The target is a metalloregulator of the ArsR/SmtB transcription factor family, from Alphaproteobacteria.

Target sequence: METEEAADVLAKLGHPVRLRIVQYLVQAGEKGLSVGEIQGLLDIPASTLSHHISNLIAGDLIRQERESRTLRCFVNYKKVEGLVQLLTDKCCMGVDLSHTEAVTEDS

Starting nanobody, numbered sequentially along the chain: QVQLVESGGGLVQPGGSLRLSCAASRSLDDALLAGWYRQAPGKERESVASHVLGILTRYADSVKGRFTISRDNAKNTVYLQMNSLKPEDTAVYYCTTFYFDSGAASWGQGTQVTVSS

All effects on binding described here, like the structures behind them, are computed predictions rather than laboratory measurements.

## Trial 1

The first trial makes D29Y and L32Y in the binder's CDR1 and F100L in CDR3. The starting design has no reliable placement on the target, so the old residues have no assignable partners. In a word, the predicted result is worse. The variant also lacks a dependable pose, leaving no contacts to explain the decline, and the starting design remains the current lead.

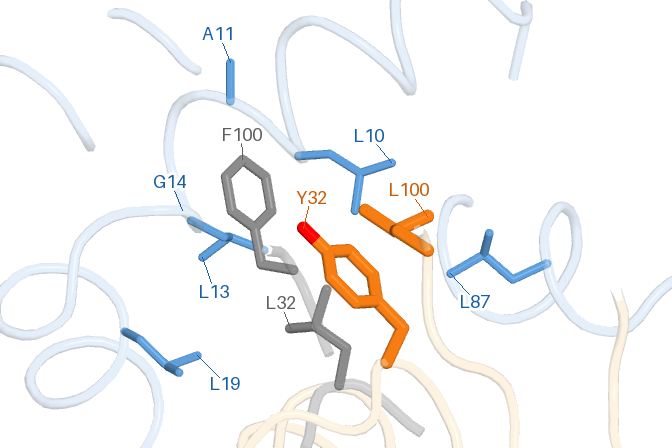
L32Y and F100L near target L10, L13, G14 and L19, with old side chains in gray, new ones in orange and target residues in blue. Dashes in these pictures mark polar contacts in a single prediction; some don't hold up in repeat predictions, and the text doesn't count them.

## Trial 2

I55V and R58H alter CDR2, where neither old residue has a defined contact. Against the target, this form is predicted to perform better than the current lead, and it takes over. A credible pose appears, with V55 against target Q23, V26 and Q27, and H58 against target V84 and T88. The smaller side chains may let CDR2 settle onto these helical surfaces, although this trial cannot divide the credit.

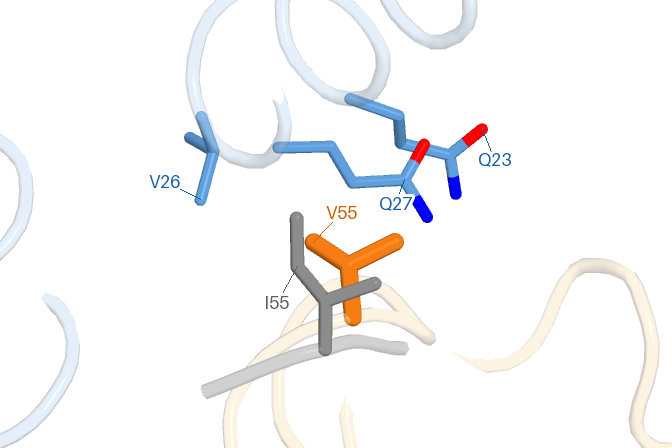
I55V beside target Q23, V26 and Q27.

## Trial 3

L53K and V55R in CDR2 accompany F98W in CDR3. The backbone of L53 hydrogen-bonds to target Q23, V55 rests on target Q23, V26 and Q27, and F98 meets target C92. With these changes, the complex is expected to be far less stable. The pose becomes uncertain, and the changes are dropped. Long, charged side chains plausibly suit this partly nonpolar surface poorly, but the bulkier tryptophan could also be responsible.

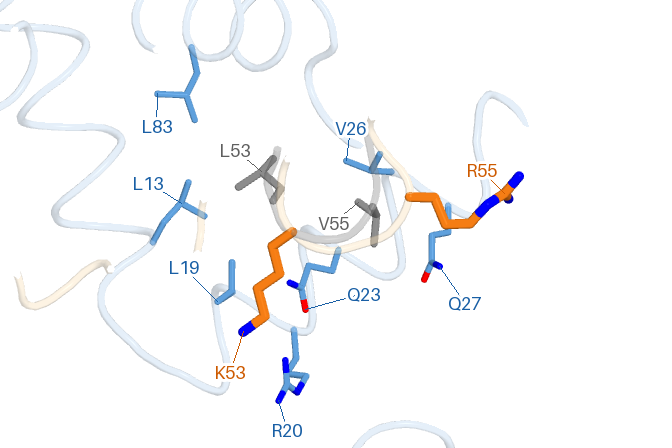
V55R and L53K, laid onto the earlier pose, near target L19, R20, Q23, V26 and Q27.

## Trial 4

V52Y and H58V replace CDR2 residues that both touch target V84, with H58 also reaching T88. For the binder carrying them, predicted association is strongly disfavored relative to the current lead, which stands. No trustworthy placement survives. Tyrosine may be too large for the space beside V84, or valine too short to stand in for histidine.

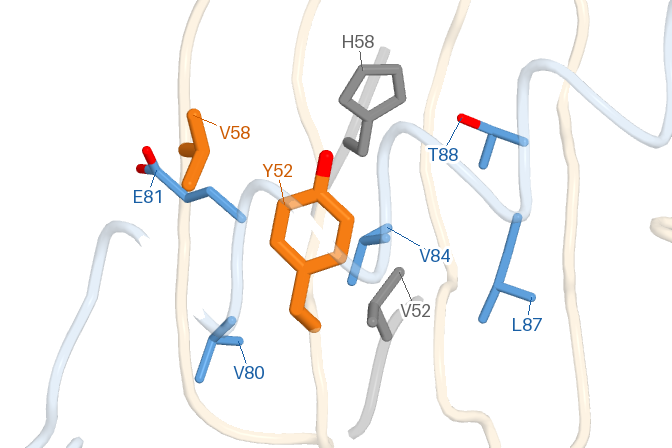
V52Y and H58V near target V80, V84, L87 and T88.

## Trial 5

L53F and F98Y change the binder residues that bond to target Q23 through the backbone and lie against target C92, respectively. The prediction for this pair is that binding goes down. The variant cannot be placed with confidence and is set aside. Phenylalanine retains the backbone groups of leucine, so any harm at 53 probably comes from its shape, while the added hydroxyl at 98 may be unwelcome in nonpolar surroundings.

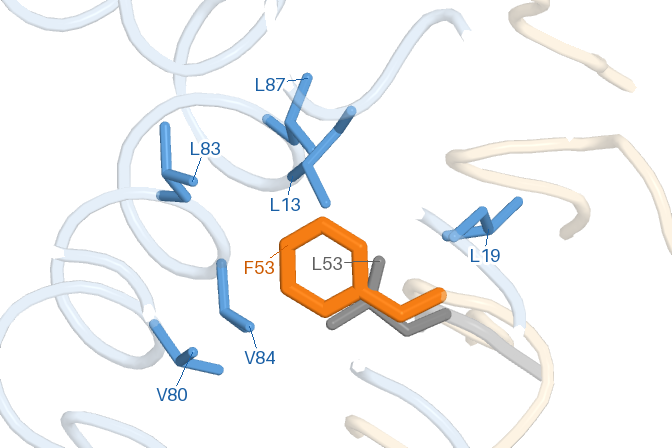
L53F among target L13, L19, V80, L83, V84 and L87.

## Trial 6

H58R in CDR2 is combined with F100Y and G103R in CDR3. H58 contacts target V84 and T88, F100 lies on target L10, L13, G14 and L19, and G103 grazes target D96. Adding these changes should make predicted binding much tighter, and the variant becomes the current lead.

The pose shifts. Y100 now covers target G14, H15, P16 and L19, R103 meets target S98, and R58 keeps V84 but loses T88. Elsewhere, the backbone of binder D29 bonds to target R20, framework Y37 bonds to the backbone of target T88, and binder L53 gains target L83. The benefit may come from this broader reseating, with tyrosine providing a flat ring and a polar tip around target H15 and P16.

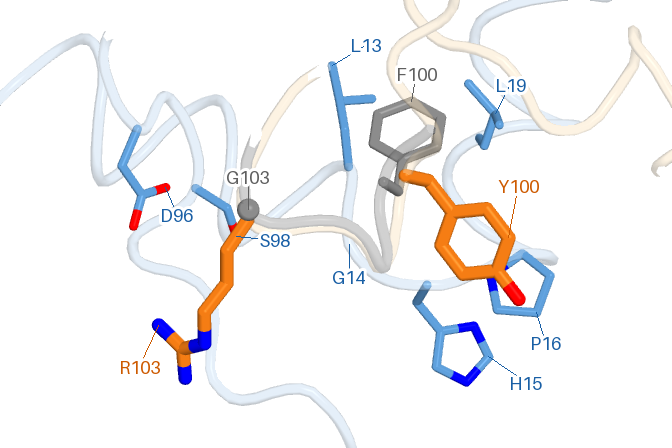
F100Y and G103R with target G14, H15, P16, L19, D96 and S98.

## Trial 7

L32F enlarges a CDR1 residue touching target L13 and L19, while Y100G removes the ring covering target G14, H15, P16 and L19. Put briefly, the modelled result is far worse, and neither change is kept. F32 additionally reaches target L10, and binder R58 gains contacts with target Q85 and T88. However, G100 holds no steady contact, and the bond from binder D29 to target R20 disappears. The new contacts apparently cannot compensate for the missing ring.

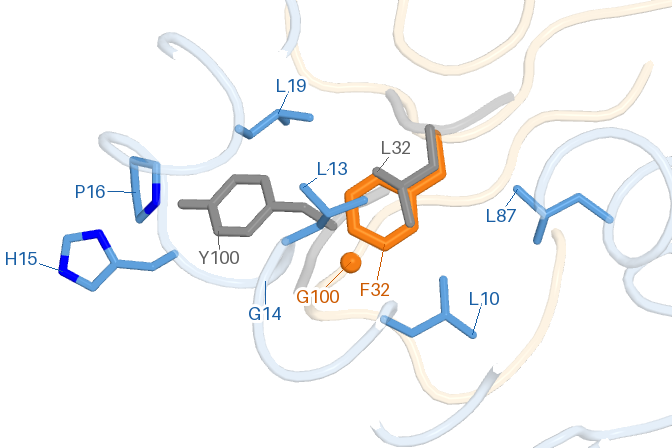
L32F and Y100G near target L10, L13, G14, H15, P16 and L19.

## Trial 8

F98L and Y100F both alter CDR3. In the current lead, F98 sits against target L87, C91 and L97, and Y100 against the patch from target G14 to L19. This form is predicted to perform far below the current lead and is discarded.

L98 only brushes target L87 and C92, while F100 contacts target L13, G14 and L19 but leaves H15 and P16. Binder L32 gains target L10 and L87, yet D29 loses its backbone bonds to target R20 and Q23, and D30 its salt bridge to R20. Changes in CDR3 thus seem able to unseat CDR1.

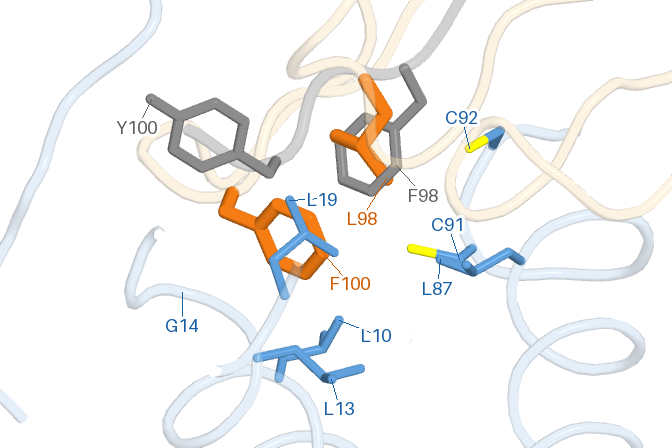
Y100F and F98L with target L13, G14, L19, L87, C91 and C92.

## Trial 9

L56M changes a CDR2 residue resting on target V26, and Y100W enlarges the ring over target G14, H15, P16 and L19. If the binder acquires both, the modelled complex is much less stable, so the current lead is unchanged. M56 extends to target V80 and V84, but W100 retains only G14 and P16. Binder D29 loses target R20, and binder F98 loses target L87. The larger ring may fit less closely and displace its neighbors, though methionine could contribute.

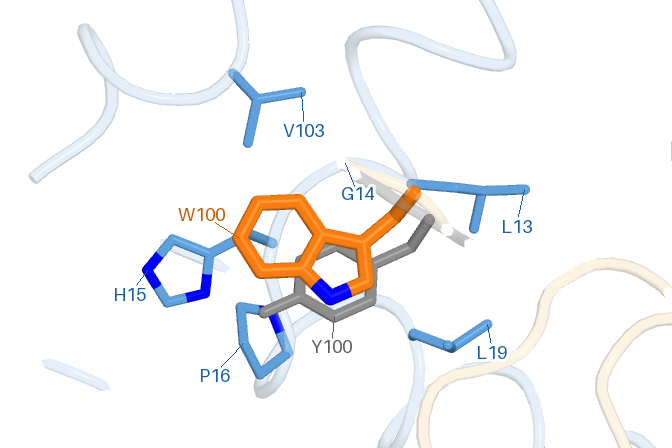
Y100W beside target G14, H15, P16 and L19.

## Trial 10

Y100S and R103I replace the CDR3 tyrosine on the target's G14 to L19 patch and the arginine touching target S98. Computed association is heavily disfavored for this binder, and it is not retained. S100 merely skims target L10, L13 and G14, I103 finds no lasting partner, and binder D29 and D30 lose their bonds to target R20 and Q23. A hydroxyl without the ring probably lacks the necessary reach and surface.

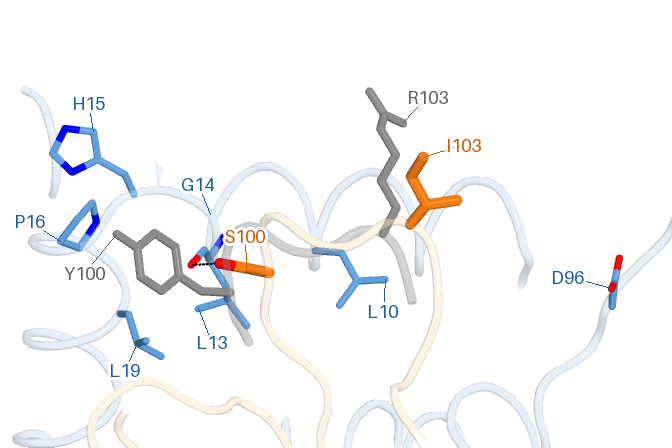
Y100S and R103I near target L10, L13, G14, P16 and D96.

## Trial 11

L33V in CDR1 and F98R in CDR3 alter residues that share target L87, with F98 also touching target C91 and L97. The prediction here is a steep fall in binding. The variant has no reliable pose and goes no further. Shortening one side chain and charging the other would plausibly strip L87 of its hydrophobic cover.

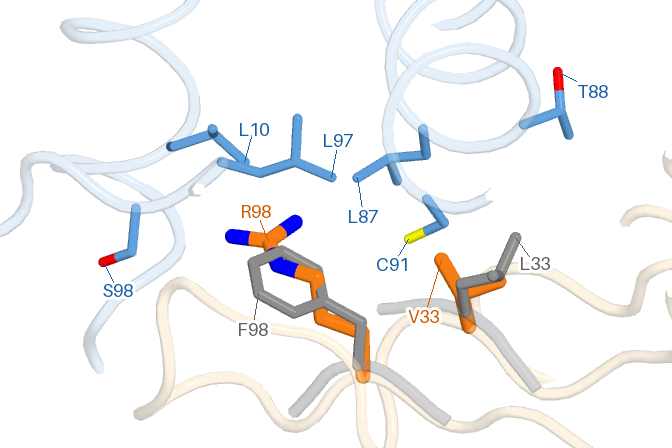
F98R and L33V, laid onto the earlier pose, near target L10, L87, T88, C91 and L97.

## Trial 12

V52L lengthens a CDR2 residue against target V84, and S102Y puts a ring at a CDR3 position with no steady contact. Together they are expected to make binding much weaker. The placement again becomes uncertain, and the current lead holds. Both leucine and tyrosine at 52 accompany a lost pose, suggesting limited room, although neither is tested alone.

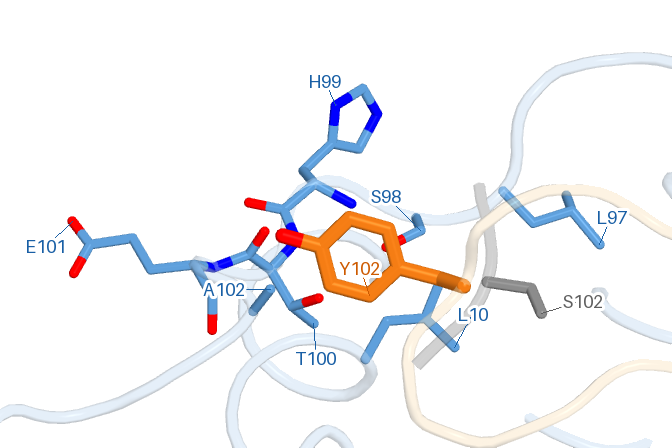
S102Y, laid onto the earlier pose, near target L10 and the stretch from L97 to A102.

## Trial 13

D30Y replaces the CDR1 aspartate that forms a salt bridge with target R20, and S102R changes the unengaged CDR3 serine. The one-word summary of the prediction is worse, so both are dropped. Y30 lies against target P16 and L19, R102 makes no consistent contact, and binder D29 loses its bond to R20. The added packing seems a poor exchange for a charge pair that may hold CDR1 in place.

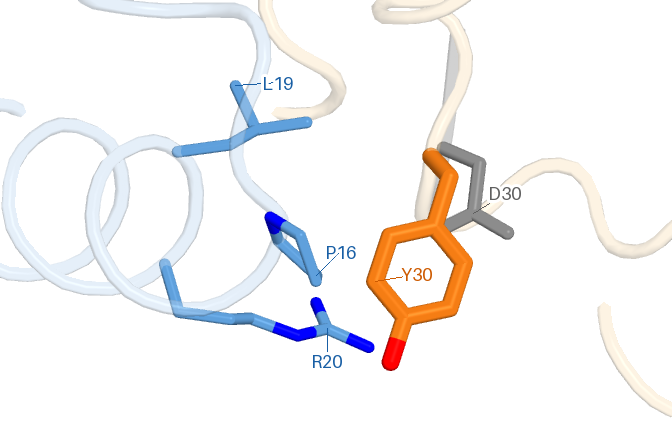
D30Y with target P16, L19 and R20.

## Trial 14

This trial combines S50V and L53F in CDR2 with Y100E in CDR3. S50 lightly touches target T88, L53 bonds to target Q23 and contacts L83, and Y100 covers the target's G14 to L19 patch. The variant is predicted to perform far worse than the current lead, which stays. No dependable pose remains. Glutamate offers no ring and brings charge to a largely nonpolar patch, but L53F, which also accompanies a lost pose in trial 5, is another possible cause.

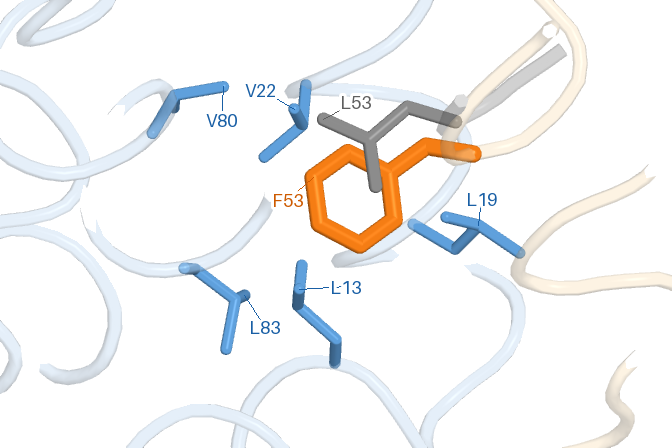
L53F among target L13, L19, V22, V80 and L83.

## Trial 15

Y100F and R103G restore the original CDR3, replacing the tyrosine on target G14, H15, P16 and L19 and the arginine at target S98. With these reversions, the complex is predicted to be far less stable, and they are not adopted. F100 keeps only G14, G103 grazes target V95, and binder D29 and D30 lose their bonds to target R20 and Q23. Because position 58 is unchanged, this comparison supports the CDR3 pair as the source of the gain in trial 6, without separating its members.

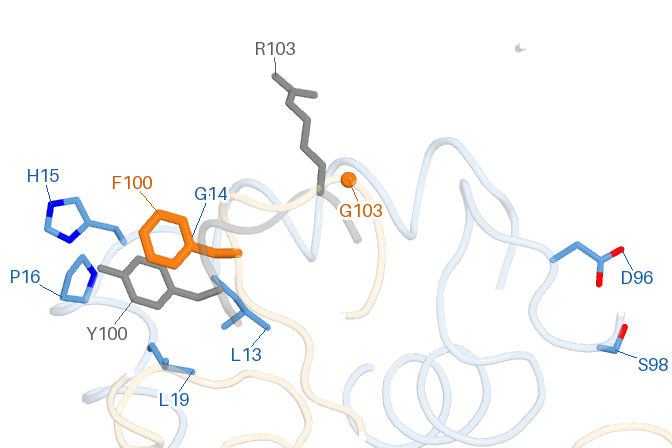
Y100F and R103G near target G14, H15, P16, L19, D96 and S98.

## Trial 16

R58H is made alone, at the CDR2 position where arginine touches target V84. For the binder carrying it, predicted association is favored over the current lead, which it replaces. H58 keeps V84 and regains target T88. The compact ring probably fits between these residues, one helical turn apart, better than a long, flexible arginine. The gain in trial 6 therefore appears to arise despite H58R.

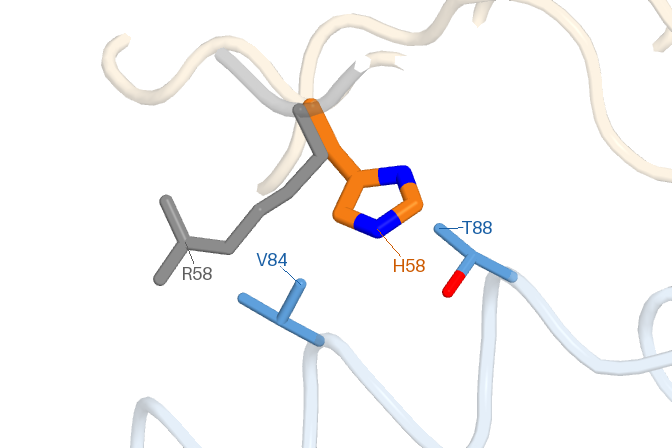
R58H against target V84 and T88.

## Trial 17

L33G, V55G and F98L reduce a side chain in each CDR. In the current lead, L33 touches target L87 and C92, V55 touches target Q23, V26 and Q27, and F98 touches target L87 and M93. The prediction is that binding drops sharply. The variant cannot be positioned reliably and is abandoned. Removing so much nonpolar surface probably undermines both the L87 and V26 regions, though the individual costs are unknown.

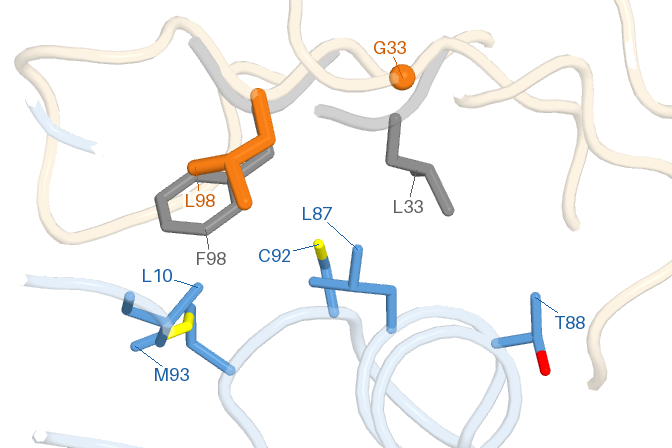
F98L and L33G, laid onto the earlier pose, near target L87, T88, C92 and M93.

## Trial 18

D29L changes a CDR1 residue whose backbone bonds to target Q23, and G54A adds a methyl group to a CDR2 residue only lightly touching Q23. Adding them should tighten predicted binding, and both are carried forward. The backbone of L29 bonds to target R20 as well as Q23, while A54 remains in marginal contact. These bonds do not require aspartate's charge. Either change might help by adjusting loop shape, but the contacts do not establish which.

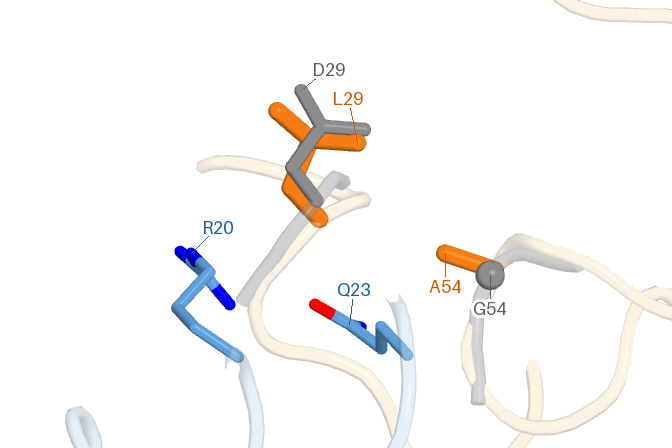
D29L and G54A beside target R20 and Q23.

## The resulting design

The best design overall is that of trial 18, carrying D29L, G54A, I55V, R58H, F100Y and G103R. It has a confidently modelled interface and is predicted to bind far better than the starting nanobody.

Its sequence is: QVQLVESGGGLVQPGGSLRLSCAASRSLLDALLAGWYRQAPGKERESVASHVLAVLTHYADSVKGRFTISRDNAKNTVYLQMNSLKPEDTAVYYCTTFYYDSRAASWGQGTQVTVSS

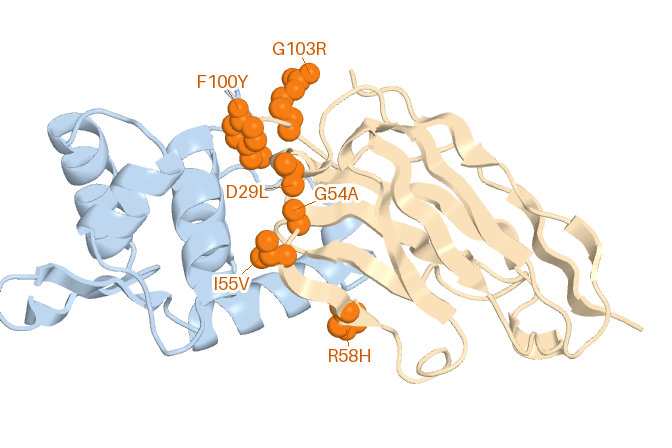
The whole final complex, with the target in pale blue, the binder in pale orange and side chains that differ from the start as orange spheres.

## What the target favors

The predictions favor a binder that covers the target's nonpolar helical surfaces and secures polar bonds at target R20 and Q23. Tyrosine is preferred at binder position 100, over target G14, H15, P16 and L19. Every replacement of it fares worse, though always alongside other changes. It is favored together with R103, which ends up against target T104. In CDR1, the predictions favor aspartate at 30 for the salt bridge to R20, and a backbone at 29 placed to bond with R20 and Q23.

The hydrophobic contacts appear to depend on closely matched sizes. Binder L33 and F98 cover target L87, L32 meets target L13, V52 meets target V84, and L53 meets target L83 while its backbone bonds to Q23. Binder V55 and L56 share target V26. Histidine at 58, spanning target V84 and T88, is the one preference established by a single change. The framework adds a bond from Y37 to the backbone of target L87 and a contact between S47 and target T88.

Within the limits of mostly combined changes, the predictions argue against added bulk at binder positions 52 and 53, charge at 53, 55, 98 or 100, and smaller side chains at 33, 98 or 100. They also disfavor new packing that comes at the cost of the CDR1 bonds to target R20.